# Reshaping a minibinder against a PhnB-like protein

The target is a PhnB-like domain-containing protein from Lactobacillaceae.

Target sequence: MTAKLYPYITFINAKEAMAYYKEVFGATNISRLPVSEDQAEYYGMMPSNLEDTTYHGEFEVAGTKILCSDAFMAEPQPSSLISILLDFDSNDTDDTKIAEDLFNKVTESDTVRVILPYSPQANGDRMGQFVDHYGITWVIRVGERIE

Starting minibinder: MSRKERVLAWVARLQAQFPDNPDIQFQLRRLRRMFLELMDKAGDSPAKRDKVLALAEKHLRILEKRFEAIEARRRQ

All structures and binding effects described here are computed predictions, not measurements.

1. What does I62Y/L63A do to the starting design? On the binder's third helix, I62 rests against target E41 and L63 against target G44. Predicted affinity falls, so the start remains the incumbent, the best design so far and the parent of the next mutant. Y62 lies on target Y42 and G44, A63 has no stable contact, and binder R30 and R66 lose some of their contacts. Enlarging one side chain while shrinking its neighbor may shift how the helix sits.

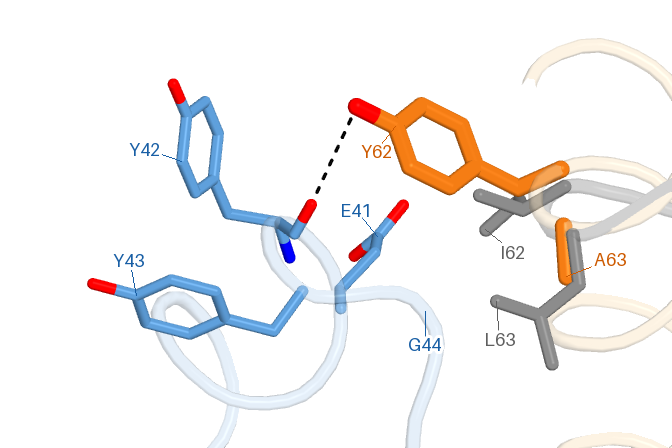
I62Y/L63A beside target E41, Y42 and G44, with old side chains in gray, new ones in orange and target residues in blue. These views use one predicted model apiece and draw its polar contacts as dashes; only those that persist from model to model count as bonds in the text.

2. How does E37K/A56F fare? Binder E37, on the second helix, grazes target S48, while A56, on the third, sits against target M46. This mutant is less likely to bind, by the model, and is set aside. It has no reliable bound structure, but a plausible reason is that a phenyl ring crowds M46 where alanine's methyl group fits.

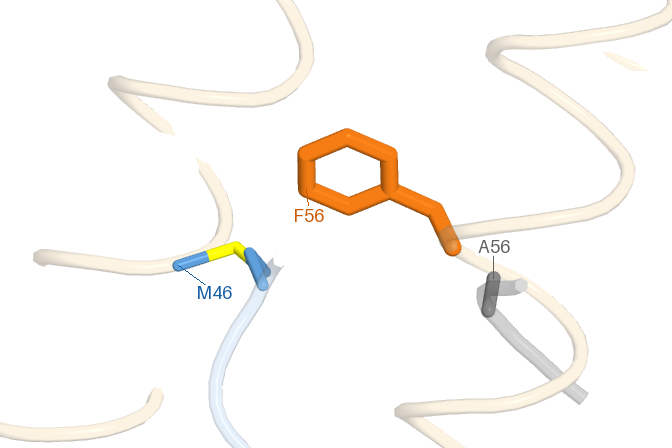
A56F beside target M46.

3. What happens with L55I/A56R? Both binder residues lie against target M46, and L55 also meets target P47. The pair is predicted to be severely damaging, and the incumbent stays. The model cannot place this mutant with confidence. Long, charged arginine probably suits the snug, oily spot beside M46 poorly, though isoleucine's different branching could also matter.

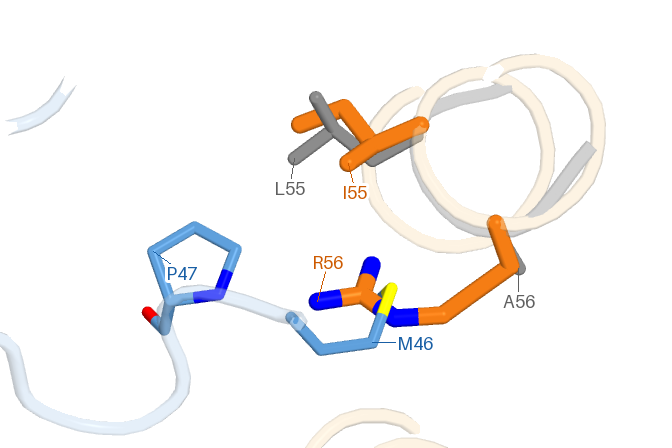
L55I/A56R laid onto the earlier design's pose, with target M46 and P47.

4. What about H59I/I62M, further along the third helix? Binder H59 touches target E41, G44, M45 and M46 and hydrogen bonds to the M45 backbone, while I62 leans on target E41. Predicted affinity rises sharply, and both swaps enter the new incumbent. I59 rests on target E41 and G44 without that hydrogen bond, and M62 only brushes the surface. On the second helix, R30 gains a bond to the backbone of target Y43, which binder R66 lets go, while M34 reaches target M45 and L38 reaches target P47. The pair may let the second helix settle closer, although neither swap can be credited alone.

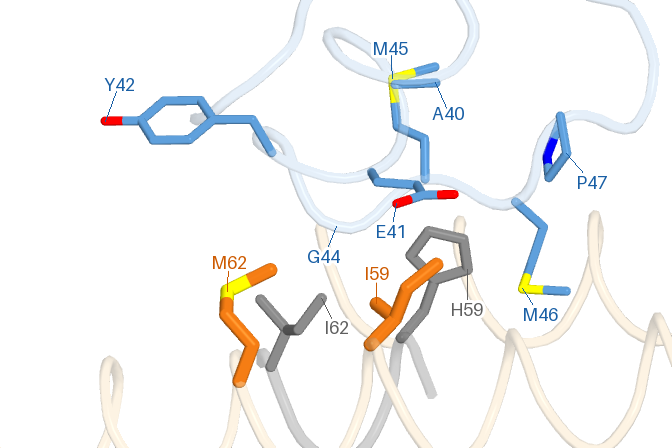
H59I/I62M with target E41, Y42, G44, M45 and M46.

5. How does the second helix respond to F26N/M34S? Binder F26 nestles among target I12, A71, M73, A74 and E75, and M34 covers target M45, M46 and S48. The mutant is computed to be strongly unfavorable and is dropped. N26 merely skims E75, while S34 touches M46 and hydrogen bonds to S48. Binder Q27 and R30 also lose bonds to the target backbone. Small polar side chains probably cannot replace so much nonpolar packing.

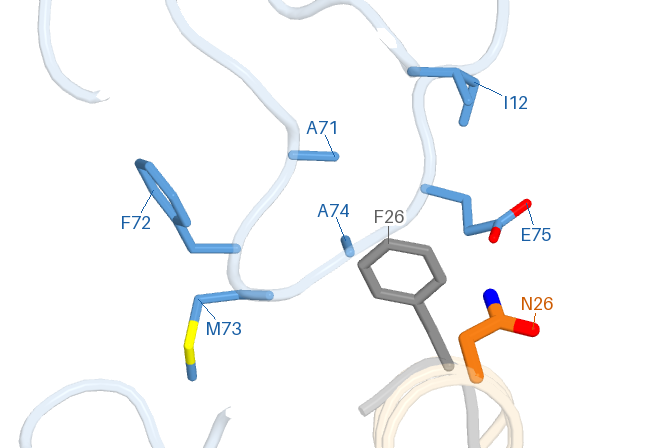
F26N with target I12 and A71 through E75.

6. What does F26K/R29K change? The binder's F26 ring covers that same patch around target I12 and M73, and R29 forms a salt bridge with target E75. Predicted affinity is far lower, so neither swap is kept. No dependable bound pose emerges. Since lysine preserves the charge at position 29, the missing ring is the likelier cause.

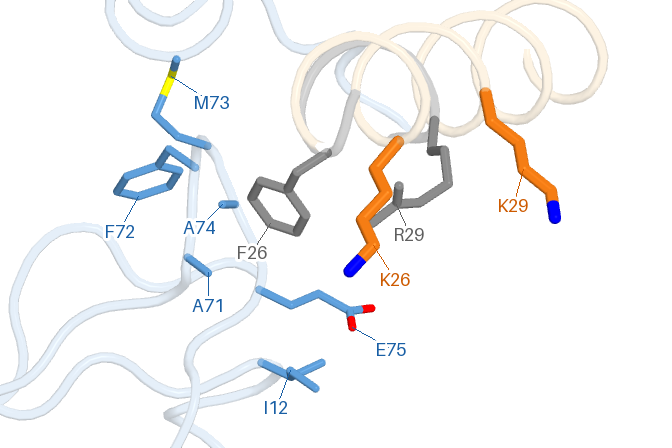
F26K/R29K with target I12, M73, A74 and E75.

7. Where does K41N/M62K lead? Binder K41 hydrogen bonds to the backbone of target S48, and M62 lightly contacts target E41, Y42 and G44. By the model, this mutant is less likely to bind, and the incumbent holds. K62 makes a salt bridge with target E41, but N41 finds no lasting partner and binder L31 slips off target M46. The new charge pair may be worth too little to offset the lost packing.

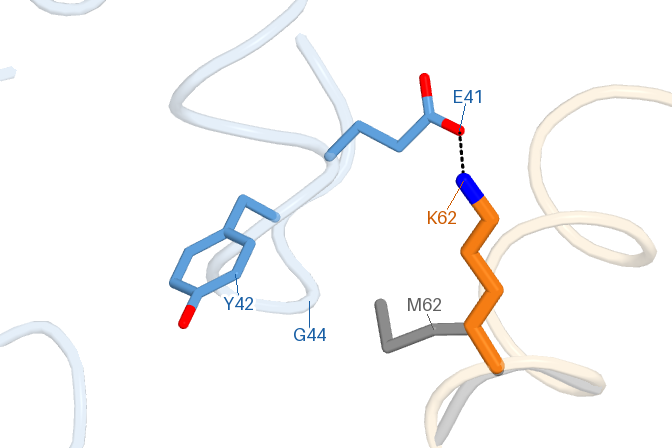
M62K with target E41, Y42 and G44.

8. What does R66M do on its own? Binder R66, on the third helix, donates a hydrogen bond to the backbone of target Y42. Predicted affinity falls steeply, and arginine stays. M66 makes no persistent contact. Binder R30 loses its packing on target M45 and its bonds to target Y43 and F72, although binder E37 and I59 pick up some packing. Methionine's side chain cannot donate a hydrogen bond, and the wider changes suggest that R66 helps position the whole binder.

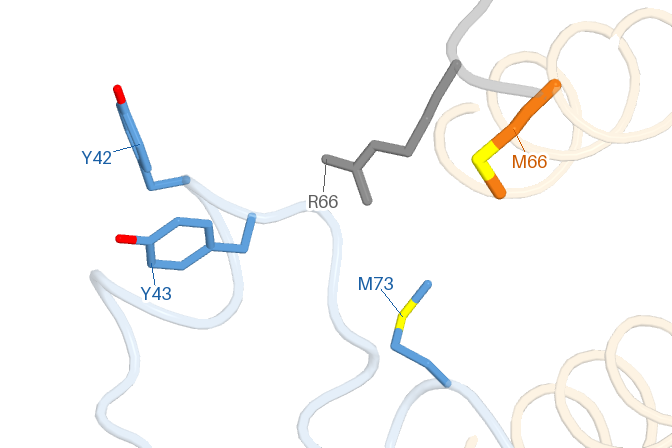
R66M with target Y42, Y43 and M73.

9. How does D23E/A56K compare with the incumbent? Binder D23 sits against target A74, and A56 against target M46. The swaps are predicted to be highly damaging and are left behind. The bound arrangement is too uncertain to read. Lysine joins phenylalanine and arginine as a larger residue at position 56 in a poorer mutant, which suggests little room there, though each comes with another swap.

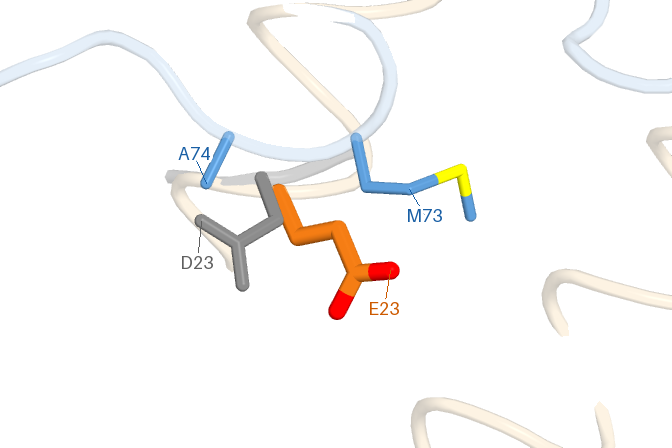
D23E laid onto the earlier design's pose, with target M73 and A74.

10. What comes of L31Y/L38H? Both leucines, on the binder's second helix, touch target M46, and L38 extends to target P47 and S48. The combination is computed to be unfavorable, leaving the incumbent unchanged. The new rings keep those contacts, and H38 adds hydrogen bonds to the P47 and S48 backbone. However, binder M34, E37 and K41 all lose their hold on S48, so the new bonds may simply displace existing interactions.

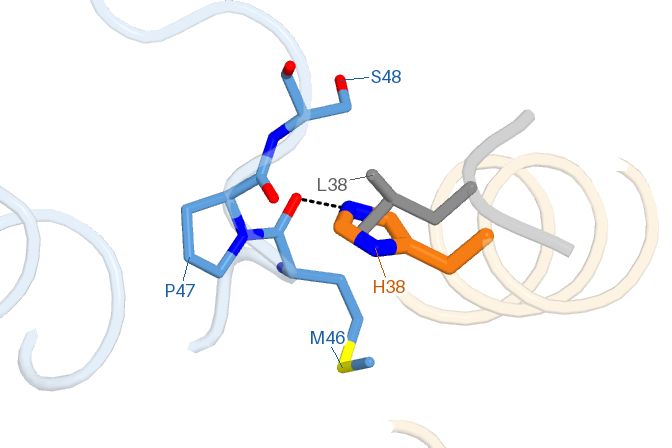
L38H with target M46, P47 and S48.

11. What is the effect of L38F/I59R? Binder L38 lies along target M46, P47 and S48, and I59 against target E41 and G44. Binding is much less likely, by the model, and both swaps are discarded. The new residues keep the same partners, and R59 adds a hydrogen bond to the target M45 backbone, while binder L31 loses target M46. The original H59 makes that bond too, so a compact nonpolar fit may matter more at position 59. The bulk of F38 could also contribute.

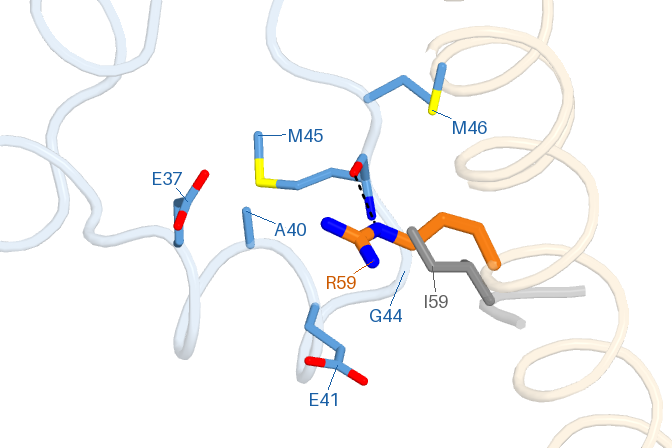
I59R with target E41, G44, M45 and M46.

12. What follows from R30F/K58H? Binder R30 hydrogen bonds to the backbone of target Y43, A71 and F72 and lies against target M45 and F72, while K58 forms a salt bridge with target E41. Predicted affinity is much lower, and the incumbent stands. F30 retains only M45, H58 offers E41 a hydrogen bond in place of the salt bridge, and binder L31 and I59 lose packing. A phenyl ring cannot bond to backbone carbonyls as arginine does, which is probably a large part of the cost.

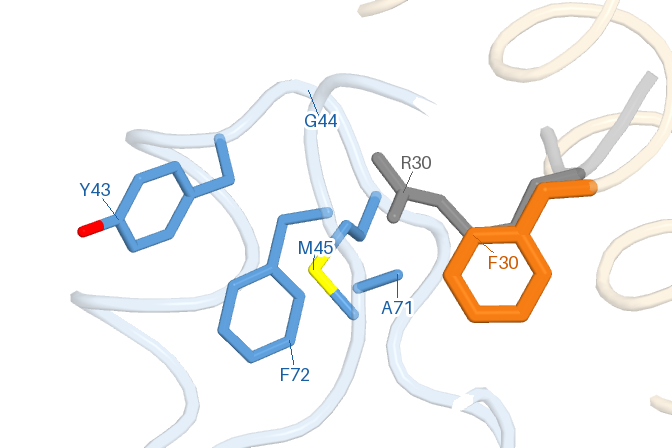
R30F with target Y43, M45, A71 and F72.

13. How does D23T/E37R play out? Toward opposite ends of the binder's second helix, D23 touches target A74 and E37 now hydrogen bonds to target S48. This mutant is computed to be very unfavorable and goes no further. Without a trustworthy pose, contacts cannot explain why. Aspartate often stabilizes the start of a helix, so the binder's own shape may be involved.

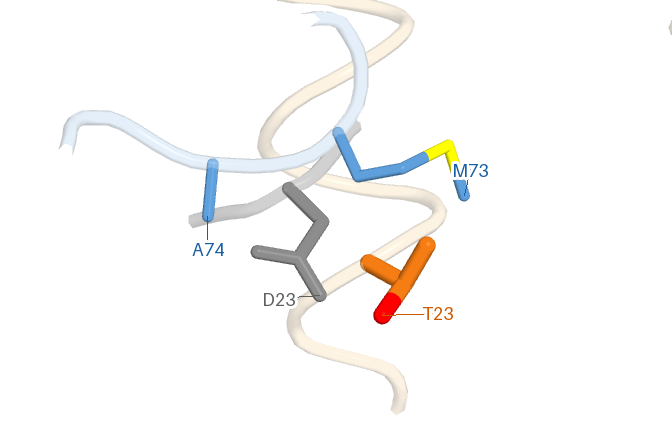
D23T with target M73 and A74.

14. What does L31F/K41E bring? Binder L31 touches target M46, and K41 bonds to the backbone of target S48. The pair is predicted to be advantageous, and this mutant becomes the incumbent. F31 still meets M46, while the binder's new E41 has no steady partner on the target. The contacts do not explain the gain. An aromatic ring may cradle methionine better than leucine does, but the similar Y31 appears in a poorer mutant, and the charge reversal could matter too.

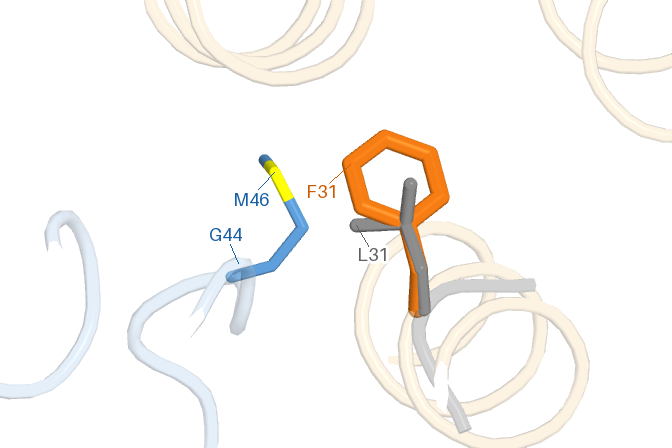
L31F with target G44 and M46.

15. What happens with E37D/K58E? Binder E37 hydrogen bonds to target S48, and K58 lies against target E41 in a salt bridge. Predicted affinity falls, so neither swap carries forward. The shorter D37 scarcely reaches S48, and E58 puts a negative charge near target E41. Repulsion and the lost hydrogen bond are both reasonable causes.

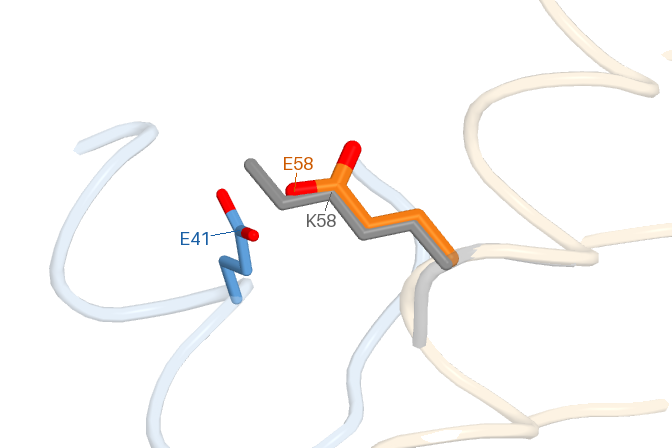
K58E beside target E41.

16. How does F26A/M34Q turn out? Binder F26 spans target I12, A71, M73, A74 and E75, and M34 lies over target M45, M46 and S48. The mutant is predicted to be damaging, and the incumbent remains. A26 reaches only E75, whereas Q34 keeps methionine's contacts and adds a hydrogen bond to the M46 backbone. The space left by the ring looks like the main cost.

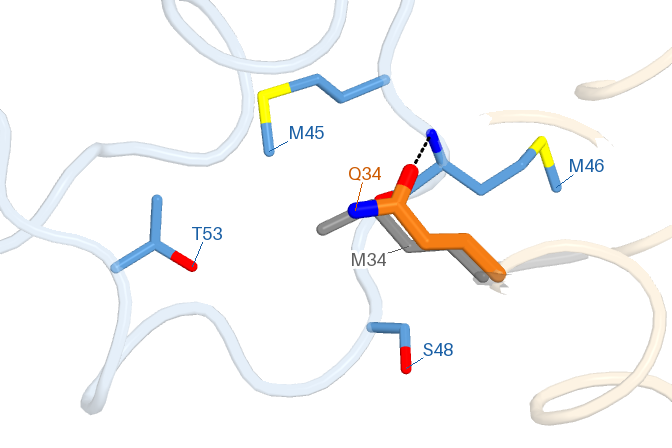
M34Q, as part of F26A/M34Q, with target M45, M46 and S48.

17. What does M34Q do alone? Binder M34 again starts against target M45, M46 and S48, and F26 stays in place. Predicted affinity is higher, and the swap joins the incumbent. Q34 preserves that packing and hydrogen bonds to the M46 backbone, although binder I59 loses a contact with M46. Glutamine appears long enough to fill methionine's place, unlike serine, while adding an amide that can bond. The comparison also pins the previous mutant's loss on F26A.

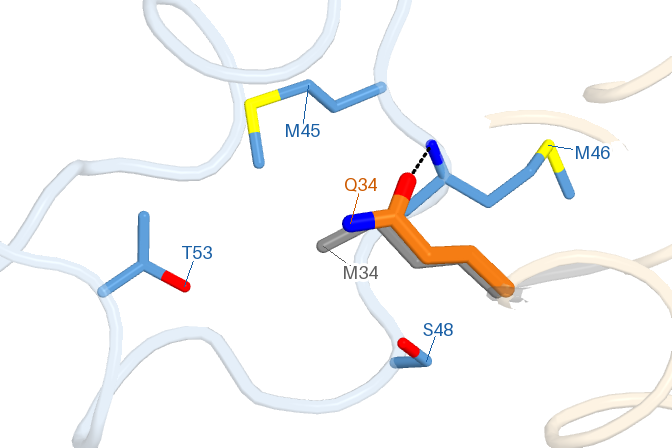
M34Q alone with target M45, M46 and S48.

The best design overall is mutant 17, which carries L31F/M34Q/K41E/H59I/I62M. Its predicted affinity is far higher than the start's, and its interface is modelled with confidence.

Final sequence: MSRKERVLAWVARLQAQFPDNPDIQFQLRRFRRQFLELMDEAGDSPAKRDKVLALAEKILRMLEKRFEAIEARRRQ

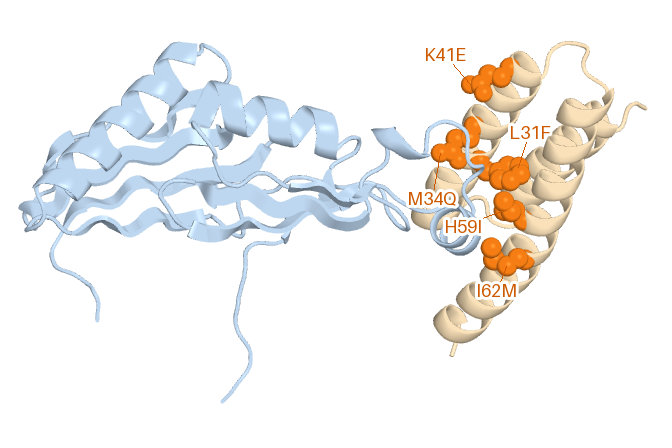
The whole final complex, with the target in pale blue, the binder in pale orange and the side chains that differ from the start as orange spheres.

The predictions favor a binder that combines nonpolar packing with hydrogen bonds to the target's exposed backbone. Binder F26 supplies a broad ring for the patch around target I12 and M73. Binder F31, F35, L38, L55 and the small A56 surround target M46, and compact, nonpolar I59 lies against target E41 and G44. The backbone bonds come from long polar side chains on the binder: R30 to target Y43, A71 and F72, R66 to Y42, Q27 to M73 and Q34 to M46. Positive charges at binder positions 29 and 58 complement target E75 and E41.

The clearest changes to avoid, by the model, are trimming away the binder's F26 ring and replacing R66 with a nonpolar residue. Paired swaps also argue against bulk at binder position 56, a nonpolar ring at 30, a negative charge at 58, arginine at 59, and changes to D23 or E37. An added hydrogen bond or salt bridge does not guarantee higher predicted affinity. The favored kind, as with Q34, comes from a side chain that also preserves the packing of the residue it replaces.